User: A glutamate on a helix of this bacterial GAF domain-containing protein meets two arginines, a tyrosine and a histidine from an 83-residue minibinder. How do the proteins fit together?

Target: MAKSSERFESLRRDIDALARRLDVPSVLIMRSLPRHMRVEASAGRLEDTYPIGAEGRKSVHEDGAKPLYCERVVDRDAPLHVRDSRQETEWAGNEDEVEFGLSNYLGYPVHAPDGTPYGTVCVLDSRPRDYSAEERALLEELRRKVEALLAETVS

Starting binder: RAKLSVDEAFNLRLRQMRQYVEFGKGYSSPEAAEKYVLSLVKNLLKYMMSHVPDTPEAKKLAEEKAKELYELAKEELKEALKQ

Predicted complex (target, then binder):
């Protein structure tokens, strides 16, 4: 069963279903903090690998570190698909790959209501794979639901 | 993070090292392959050291096994690039 911070409690069933529909071991909602990316929601058979509140240090703040996938989604303000990190010089040896074998990534930026970066919605897999337009649309739908929840707390 | 025995940490990084060696076969020159693959192996050694028990005995053994892994990487890459 998916886990989440209180803010995203209403999405727990949605992210569980997304993990099943995309057939991925991990679906995450991540928050961008000044020095870290933090897990806000986690679903899939690897949900305990990414517990709520777990943090990855941004690469600019850690000597010799490879960038986190979600760090680059935020920095680029653009979707990111890495089919197989081991075959790309930018990604080979990154923490998710080395620690957990998660060499495949698809992620989308999430914005706060004022347009500033909040974080990402993303999926991770150990298998090299692509995502169809329909599968990508499912993750974008999650992005919209996250952004809608963020707007509720402003009002 | 959960700690691993030194043997478990070594075996995990050995498998990862061998994946990087296989990846290195795709490089345009042996020199480029060696430089890139060995930098990835050095990165693996960092993770190996971080996951062994925080005792002097485990750290000392892990340092010895890290040297072994690096030398194995050099030898296996050299053999892989001959083919």
């Amino acid at each position: 069963m998916a886990k989440s911070s209180e803010r995203f409690e209403s999405l727990r069933r949605d992210i569980d279903a997304l993990a099943r529909r995309l057939d991925v071991p991990s679906v995450l909602i991540m928050r961008s903090l000044p020095r870290h990316m933090r897990v806000e929601a986690s679903a899939g058979r690897l949900e305990d690998t990414y517990p709520i509140g777990a943090e990855g240090r941004k690469s600019v703040h850690e000597d010799g570190a490879k960038p986190l996938y979600c760090e680059r989604v935020v920095d680029r303000d653009a979707p990111l698909h890495v089919r197989d990190s081991r075959q790309e010089t930018e990604w080979a040896g990154n923490e998710d790959e080395v620690e957990f074998g998660l060499s495949n990534y698809l992620g989308y930026p999430v914005h706060a209501p004022d347009g500033t970066p909040y974080g990402t919605v993303c999926v991770l897999d150990s298998r090299p794979r692509d995502y169809s337009a329909e599968e990508r649309a499912l993750l974008e739908e999650l992005r919209r639901k996250v952004e809608a929840l963020l707007a509720e707390t402003v009002s | 993070r959960a700690k691993l025995s030194v043997d478990e940490a070594f075996n995990l990084r050995l498998r990862q090292m061998r994946q990087y060696v296989e990846f290195g076969k795709g490089y345009s020159s042996p020199e480029a392959a060696e430089k890139y693959v060995l930098s990835l192996v050095k990165n693996l050694l960092k993770y190996m050291m971080s996951h062994v028990p925080d005792t002097p005995e485990a750290k000392k053994l892990a340092e010895e096994k890290a040297k072994e892994l690096y030398e194995l990487a050099k030898e296996e890459l050299k053999e892989a690039l001959k083919q």

Reply: That is target Glu99, which forms salt bridges with binder Arg1 and Arg13 and a hydrogen bond with binder His51. The binder's Tyr47 lies against it and target Glu95 and Val98. Farther along, binder Phe23 rests on target Arg86 and Gln87, and binder Leu40 on target Ala92. All structures and binding effects here are computed predictions, not laboratory measurements. Each variant is compared with the baseline, the best design so far.

User: What happens with Phe23Asp and Leu40Tyr?

Reply: This variant scores far below the starting design and has no reliable pose. Aspartate removes the ring that the binder's first helix lays on target Arg86 and Gln87, while tyrosine, on the second helix, may crowd target Ala92. Either could be responsible.

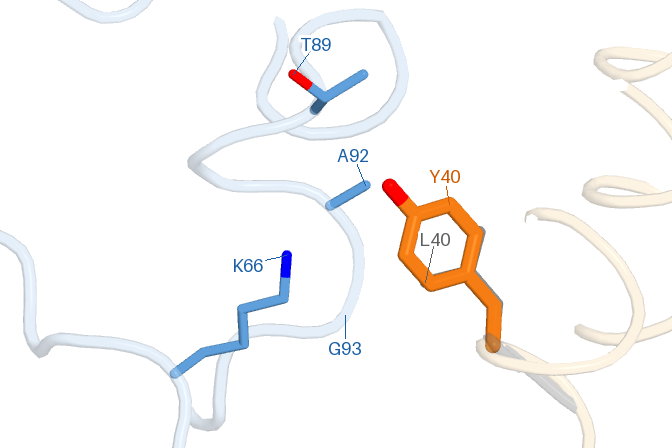
Leu40Tyr is overlaid on the earlier pose near target Ala92 and Gly93, with the old side chain gray, the new one orange and target residues blue. These views use one predicted model apiece and draw its polar contacts as dashes; the text follows the consensus of the predictions, so the two can differ.

User: And Tyr27Phe with Tyr47Phe?

Reply: The pair is predicted to destabilize the complex greatly, leaving the binder's placement uncertain. Both positions lose a hydroxyl. Binder Tyr27, in a loop, only grazes target Thr89, so the more engaged Tyr47 on the second helix is the likelier cause, though this variant cannot separate them.

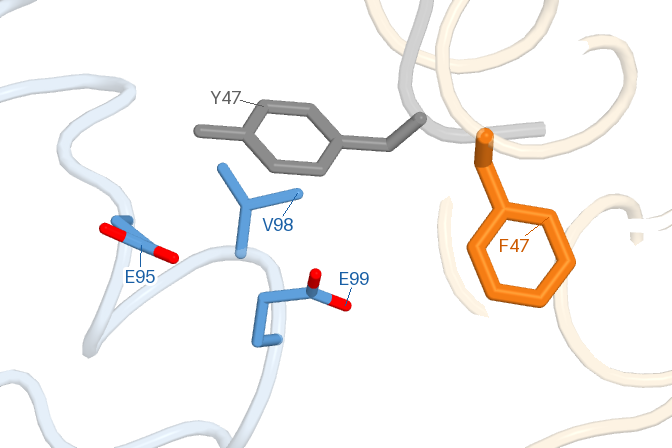
Tyr47Phe is laid onto the earlier pose beside target Glu95, Val98 and Glu99.

User: How about Tyr27Arg and Ser50Arg?

Reply: This scores far above the start and becomes the baseline. On the second helix, Ser50 has no steady partner, whereas Arg50 forms salt bridges with target Glu62, Glu95 and Glu99. Binder Arg27 only brushes target Arg86, Gln87 and Thr89. Matching positive charge to the acidic patch plausibly explains the gain, but neither change is tested alone.

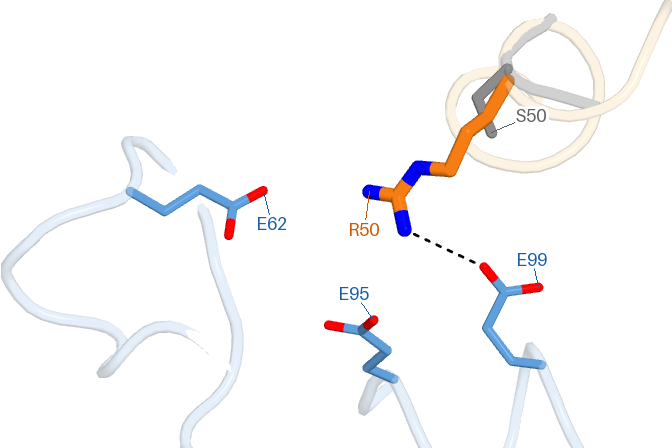
Ser50Arg is shown with target Glu62, Glu95 and Glu99.

User: What do Phe23Leu and Lys46Val do?

Reply: They are predicted to destabilize the complex and are not kept. Leucine still rests on target Arg86 but lets go of Gln87. Valine, on the second helix, loses lysine's charge and faint contact with target Glu62. Binder Arg50 also loses its bridges to target Glu95 and Glu99, so weaker charge pairing may contribute.

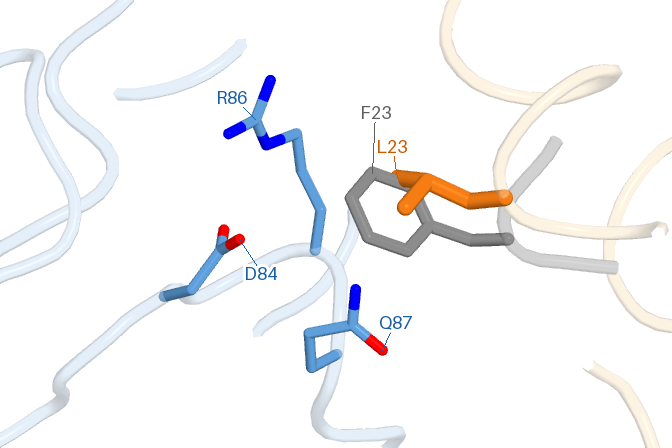
Phe23Leu appears beside target Asp84, Arg86 and Gln87.

User: What about His51Gln alone?

Reply: It scores below the baseline. Histidine, on the second helix, lies against target Glu99 and hydrogen-bonds to it, while glutamine hardly reaches it. Neighboring Arg50 again loses its bridges to target Glu95 and Glu99, suggesting that position 51 helps hold this stretch against the acidic patch.

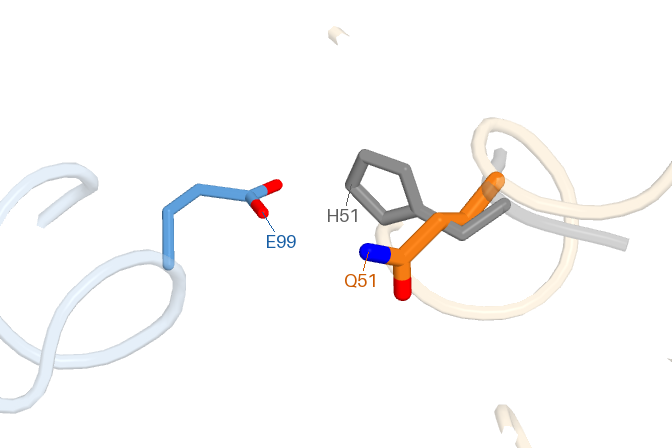
His51Gln is shown with target Glu99.

User: How do Leu40Ser and Asn43Gly fare?

Reply: They score about level with the baseline, which stays. On the second helix, serine keeps contact with target Ala92 and hydrogen-bonds to its backbone, while glycine gives up asparagine's bond to the backbone of target Gly93. Binder Tyr20, Arg27 and Tyr36 gain contacts, but Arg13 loses its bond to the backbone of target Val98. Gains and losses may cancel.

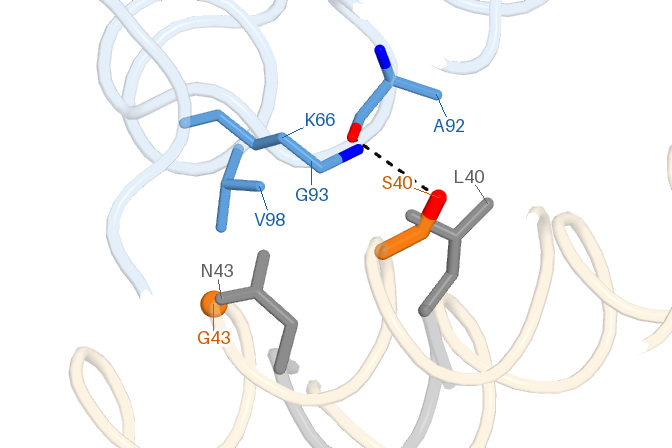
Leu40Ser and Asn43Gly appear with target Lys66, Ala92, Gly93 and Val98.

User: And Gln19Ile with Leu40Met?

Reply: Together they are predicted to destabilize the complex severely. Isoleucine, on the first helix, cannot make glutamine's hydrogen bond to target Arg86. Methionine still meets target Ala92, but binder Leu44 comes away from target Val98. A new bond from binder Arg27 to the backbone of target Arg86 apparently does not compensate.

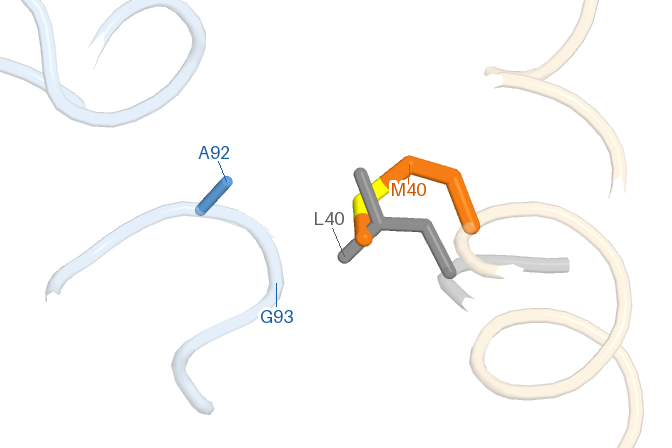
Leu40Met is shown beside target Ala92 and Gly93.

User: What comes of Phe23Asp with Tyr36Val?

Reply: The variant scores far below the baseline, with no dependable pose. In the baseline, Phe23 covers target Arg86 and Gln87, and Tyr36 reaches from the second helix to hydrogen-bond with that arginine's backbone. Removing both rings probably leaves this end of the interface poorly supported.

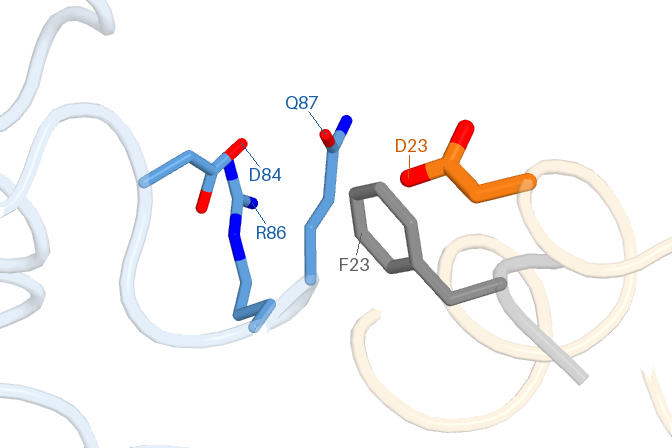
Phe23Asp is overlaid on the earlier pose near target Asp84, Arg86 and Gln87.

User: What does Arg1Met do?

Reply: This single change is predicted to destabilize the complex greatly, and no clear arrangement emerges. Arg1, in the binder's opening loop, hydrogen-bonds to the backbone of target Glu99 in the baseline. Methionine's side chain has neither a hydrogen-bond donor nor a positive charge, and both may matter beside so acidic a surface.

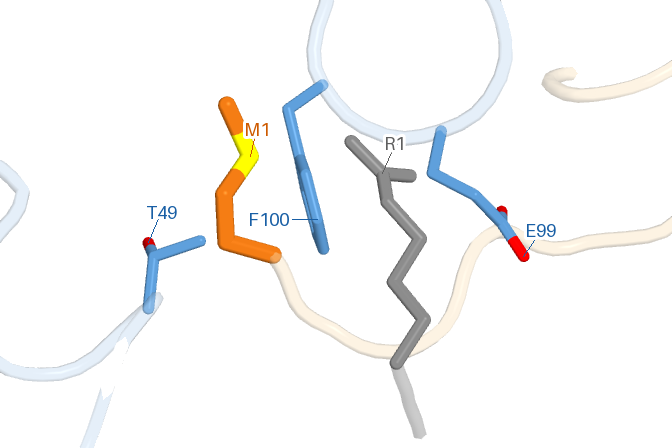
Arg1Met is laid onto the earlier pose with target Thr49, Glu99 and Phe100.

User: How about Gln19Glu and Leu44Trp?

Reply: They score far below the baseline, and the binder cannot be placed reliably. Glutamate could in principle pair with target Arg86, glutamine's hydrogen-bond partner, but it adds negative charge near an acidic site. Tryptophan may be too bulky where Leu44, on the second helix, meets target Val98. Their separate effects are unknown.

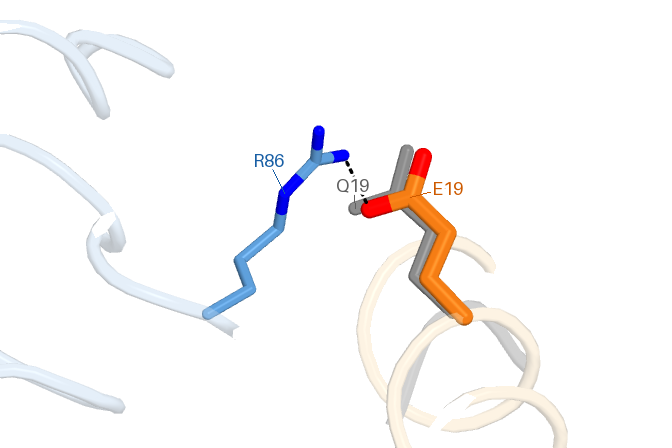
Gln19Glu is shown with target Arg86.

User: And Tyr47Asn?

Reply: It scores far below the baseline and yields no trustworthy pose. Tyrosine spans target Glu95, Val98 and Glu99. Asparagine is polar but much shorter, so it probably cannot replace that broad packing surface.

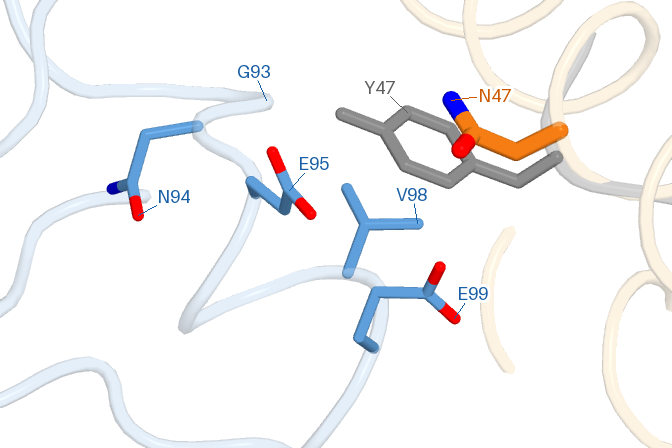
Tyr47Asn is overlaid on the earlier pose among target Gly93, Asn94, Glu95, Val98 and Glu99.

User: What happens with Tyr36Thr?

Reply: Threonine here is predicted to destabilize the complex sharply, leaving the pose unresolved. It has a hydroxyl too, but presumably lacks the reach for tyrosine's hydrogen bond to the backbone of target Arg86. Losing this tyrosine is thus costly even with binder Phe23 intact.

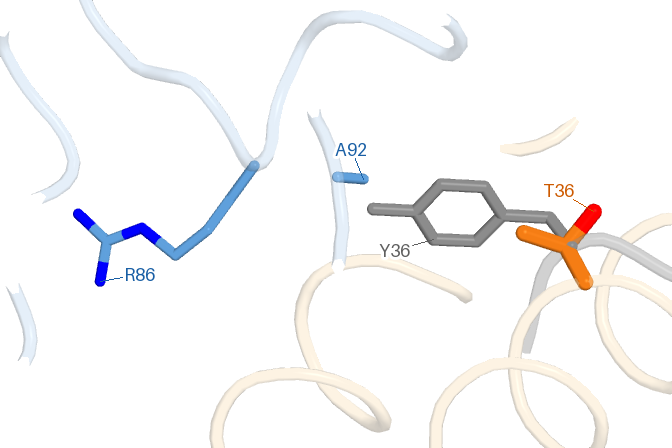
Tyr36Thr appears with target Arg86 and Ala92.

User: What about Phe23Leu with Leu40Ala?

Reply: This pair scores above the baseline and is carried forward. Leu23 keeps contact with target Arg86 but not Gln87, and Ala40 still touches target Ala92. Binder Tyr20 and Arg27 gain hydrogen bonds to the backbones of target Gly93 and Gln87, respectively, and binder Lys35 settles against target Thr89. Binder Arg13 loses its bond to target Val98.

The same two bonds appear in the variant containing Leu40Ser, so a small residue at 40 may let its neighbors seat more closely. Since Phe23Leu also occurs in a lower-scoring variant, leucine is not clearly an improvement itself.

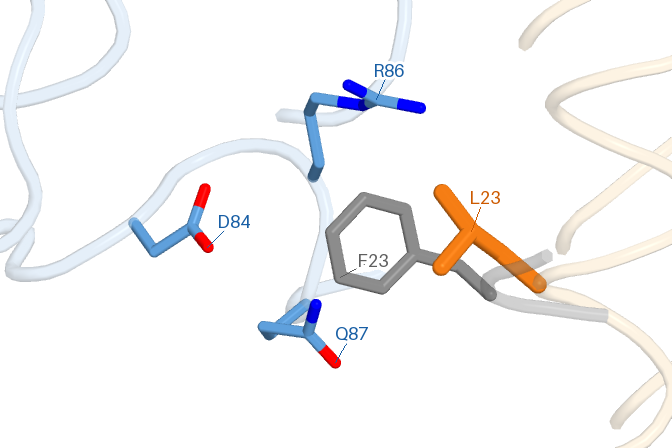
Phe23Leu is shown with target Asp84, Arg86 and Gln87.

User: How do Lys35Val and Tyr36Val fare?

Reply: They score far below the new baseline, without a credible pose. Both original second-helix residues lean on target Thr89, and the tyrosine also meets target Ala92 and the backbone of Arg86. Short valines probably cannot reach as far. Given Tyr36Thr, losing the tyrosine could be enough.

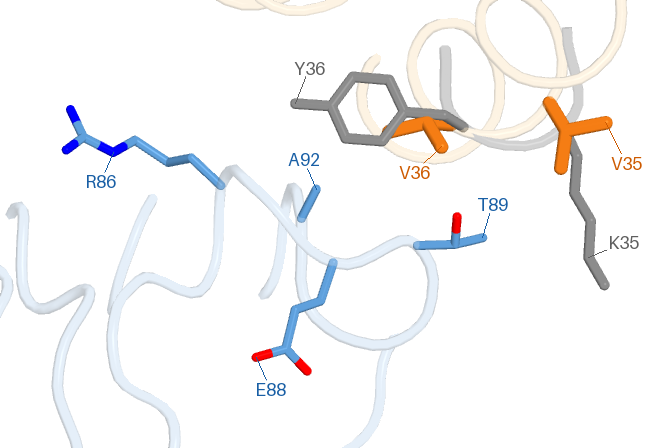
Lys35Val and Tyr36Val appear with target Arg86, Glu88, Thr89 and Ala92.

User: What does His51Arg do?

Reply: It is predicted to stabilize the complex and joins the baseline. A salt bridge with target Glu99 replaces histidine's hydrogen bond and packing. Binder Arg1 gains contact with target Phe100, binder Tyr47 trades target Glu99 for Asn94, and binder Ala40 leaves target Ala92. With glutamine below histidine and arginine above it, this position seems to reward firm pairing with the glutamate.

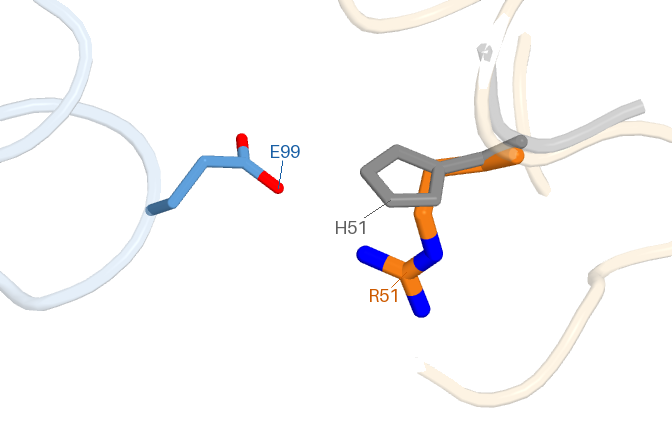
His51Arg is shown with target Glu99.

User: And Arg13Lys with Glu63Lys?

Reply: The variant scores about the same, so the baseline stands. Lys13, on the first helix, keeps arginine's salt bridge to target Glu99, suggesting that either positive residue serves. Binder position 63, on the third helix, has no steady target contact before or after.

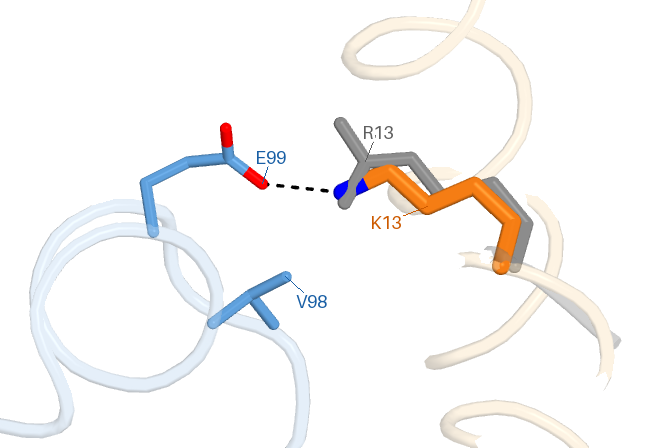
Arg13Lys appears beside target Val98 and Glu99.

User: Which design is best overall?

Reply: The one carrying Phe23Leu, Tyr27Arg, Leu40Ala, Ser50Arg and His51Arg. It scores far above the start, and its interface is predicted with confidence.

Its sequence: RAKLSVDEAFNLRLRQMRQYVELGKGRSSPEAAEKYVLSAVKNLLKYMMRRVPDTPEAKKLAEEKAKELYELAKEELKEALKQ

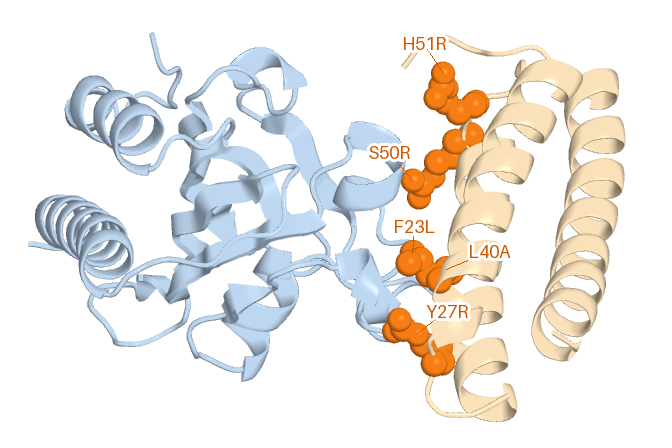
The whole final complex shows the target in pale blue, the binder in pale orange and side chains that differ from the start as orange spheres.

User: What does this target want from a binder?

Reply: The predictions favor positive side chains facing its glutamates: binder Arg1, Arg51 and arginine or lysine at 13 around target Glu99, binder Arg50 at target Glu95, and binder Lys46 at target Glu62. They also favor tyrosines at binder positions 36 and 47, which combine broad packing with hydrogen bonds to the target backbone. Binder Tyr20 does likewise, though it is never varied.

Paired changes give more tentative support to glutamine at binder position 19, a hydrophobic residue at 23, arginine at 27, a small residue at 40 and leucine at 44. The predictions argue against methionine at 1, glutamine at 51 and shortening the tyrosines at 36 or 47, and, less certainly, against acids at 19 or 23 and large rings at 40 or 44.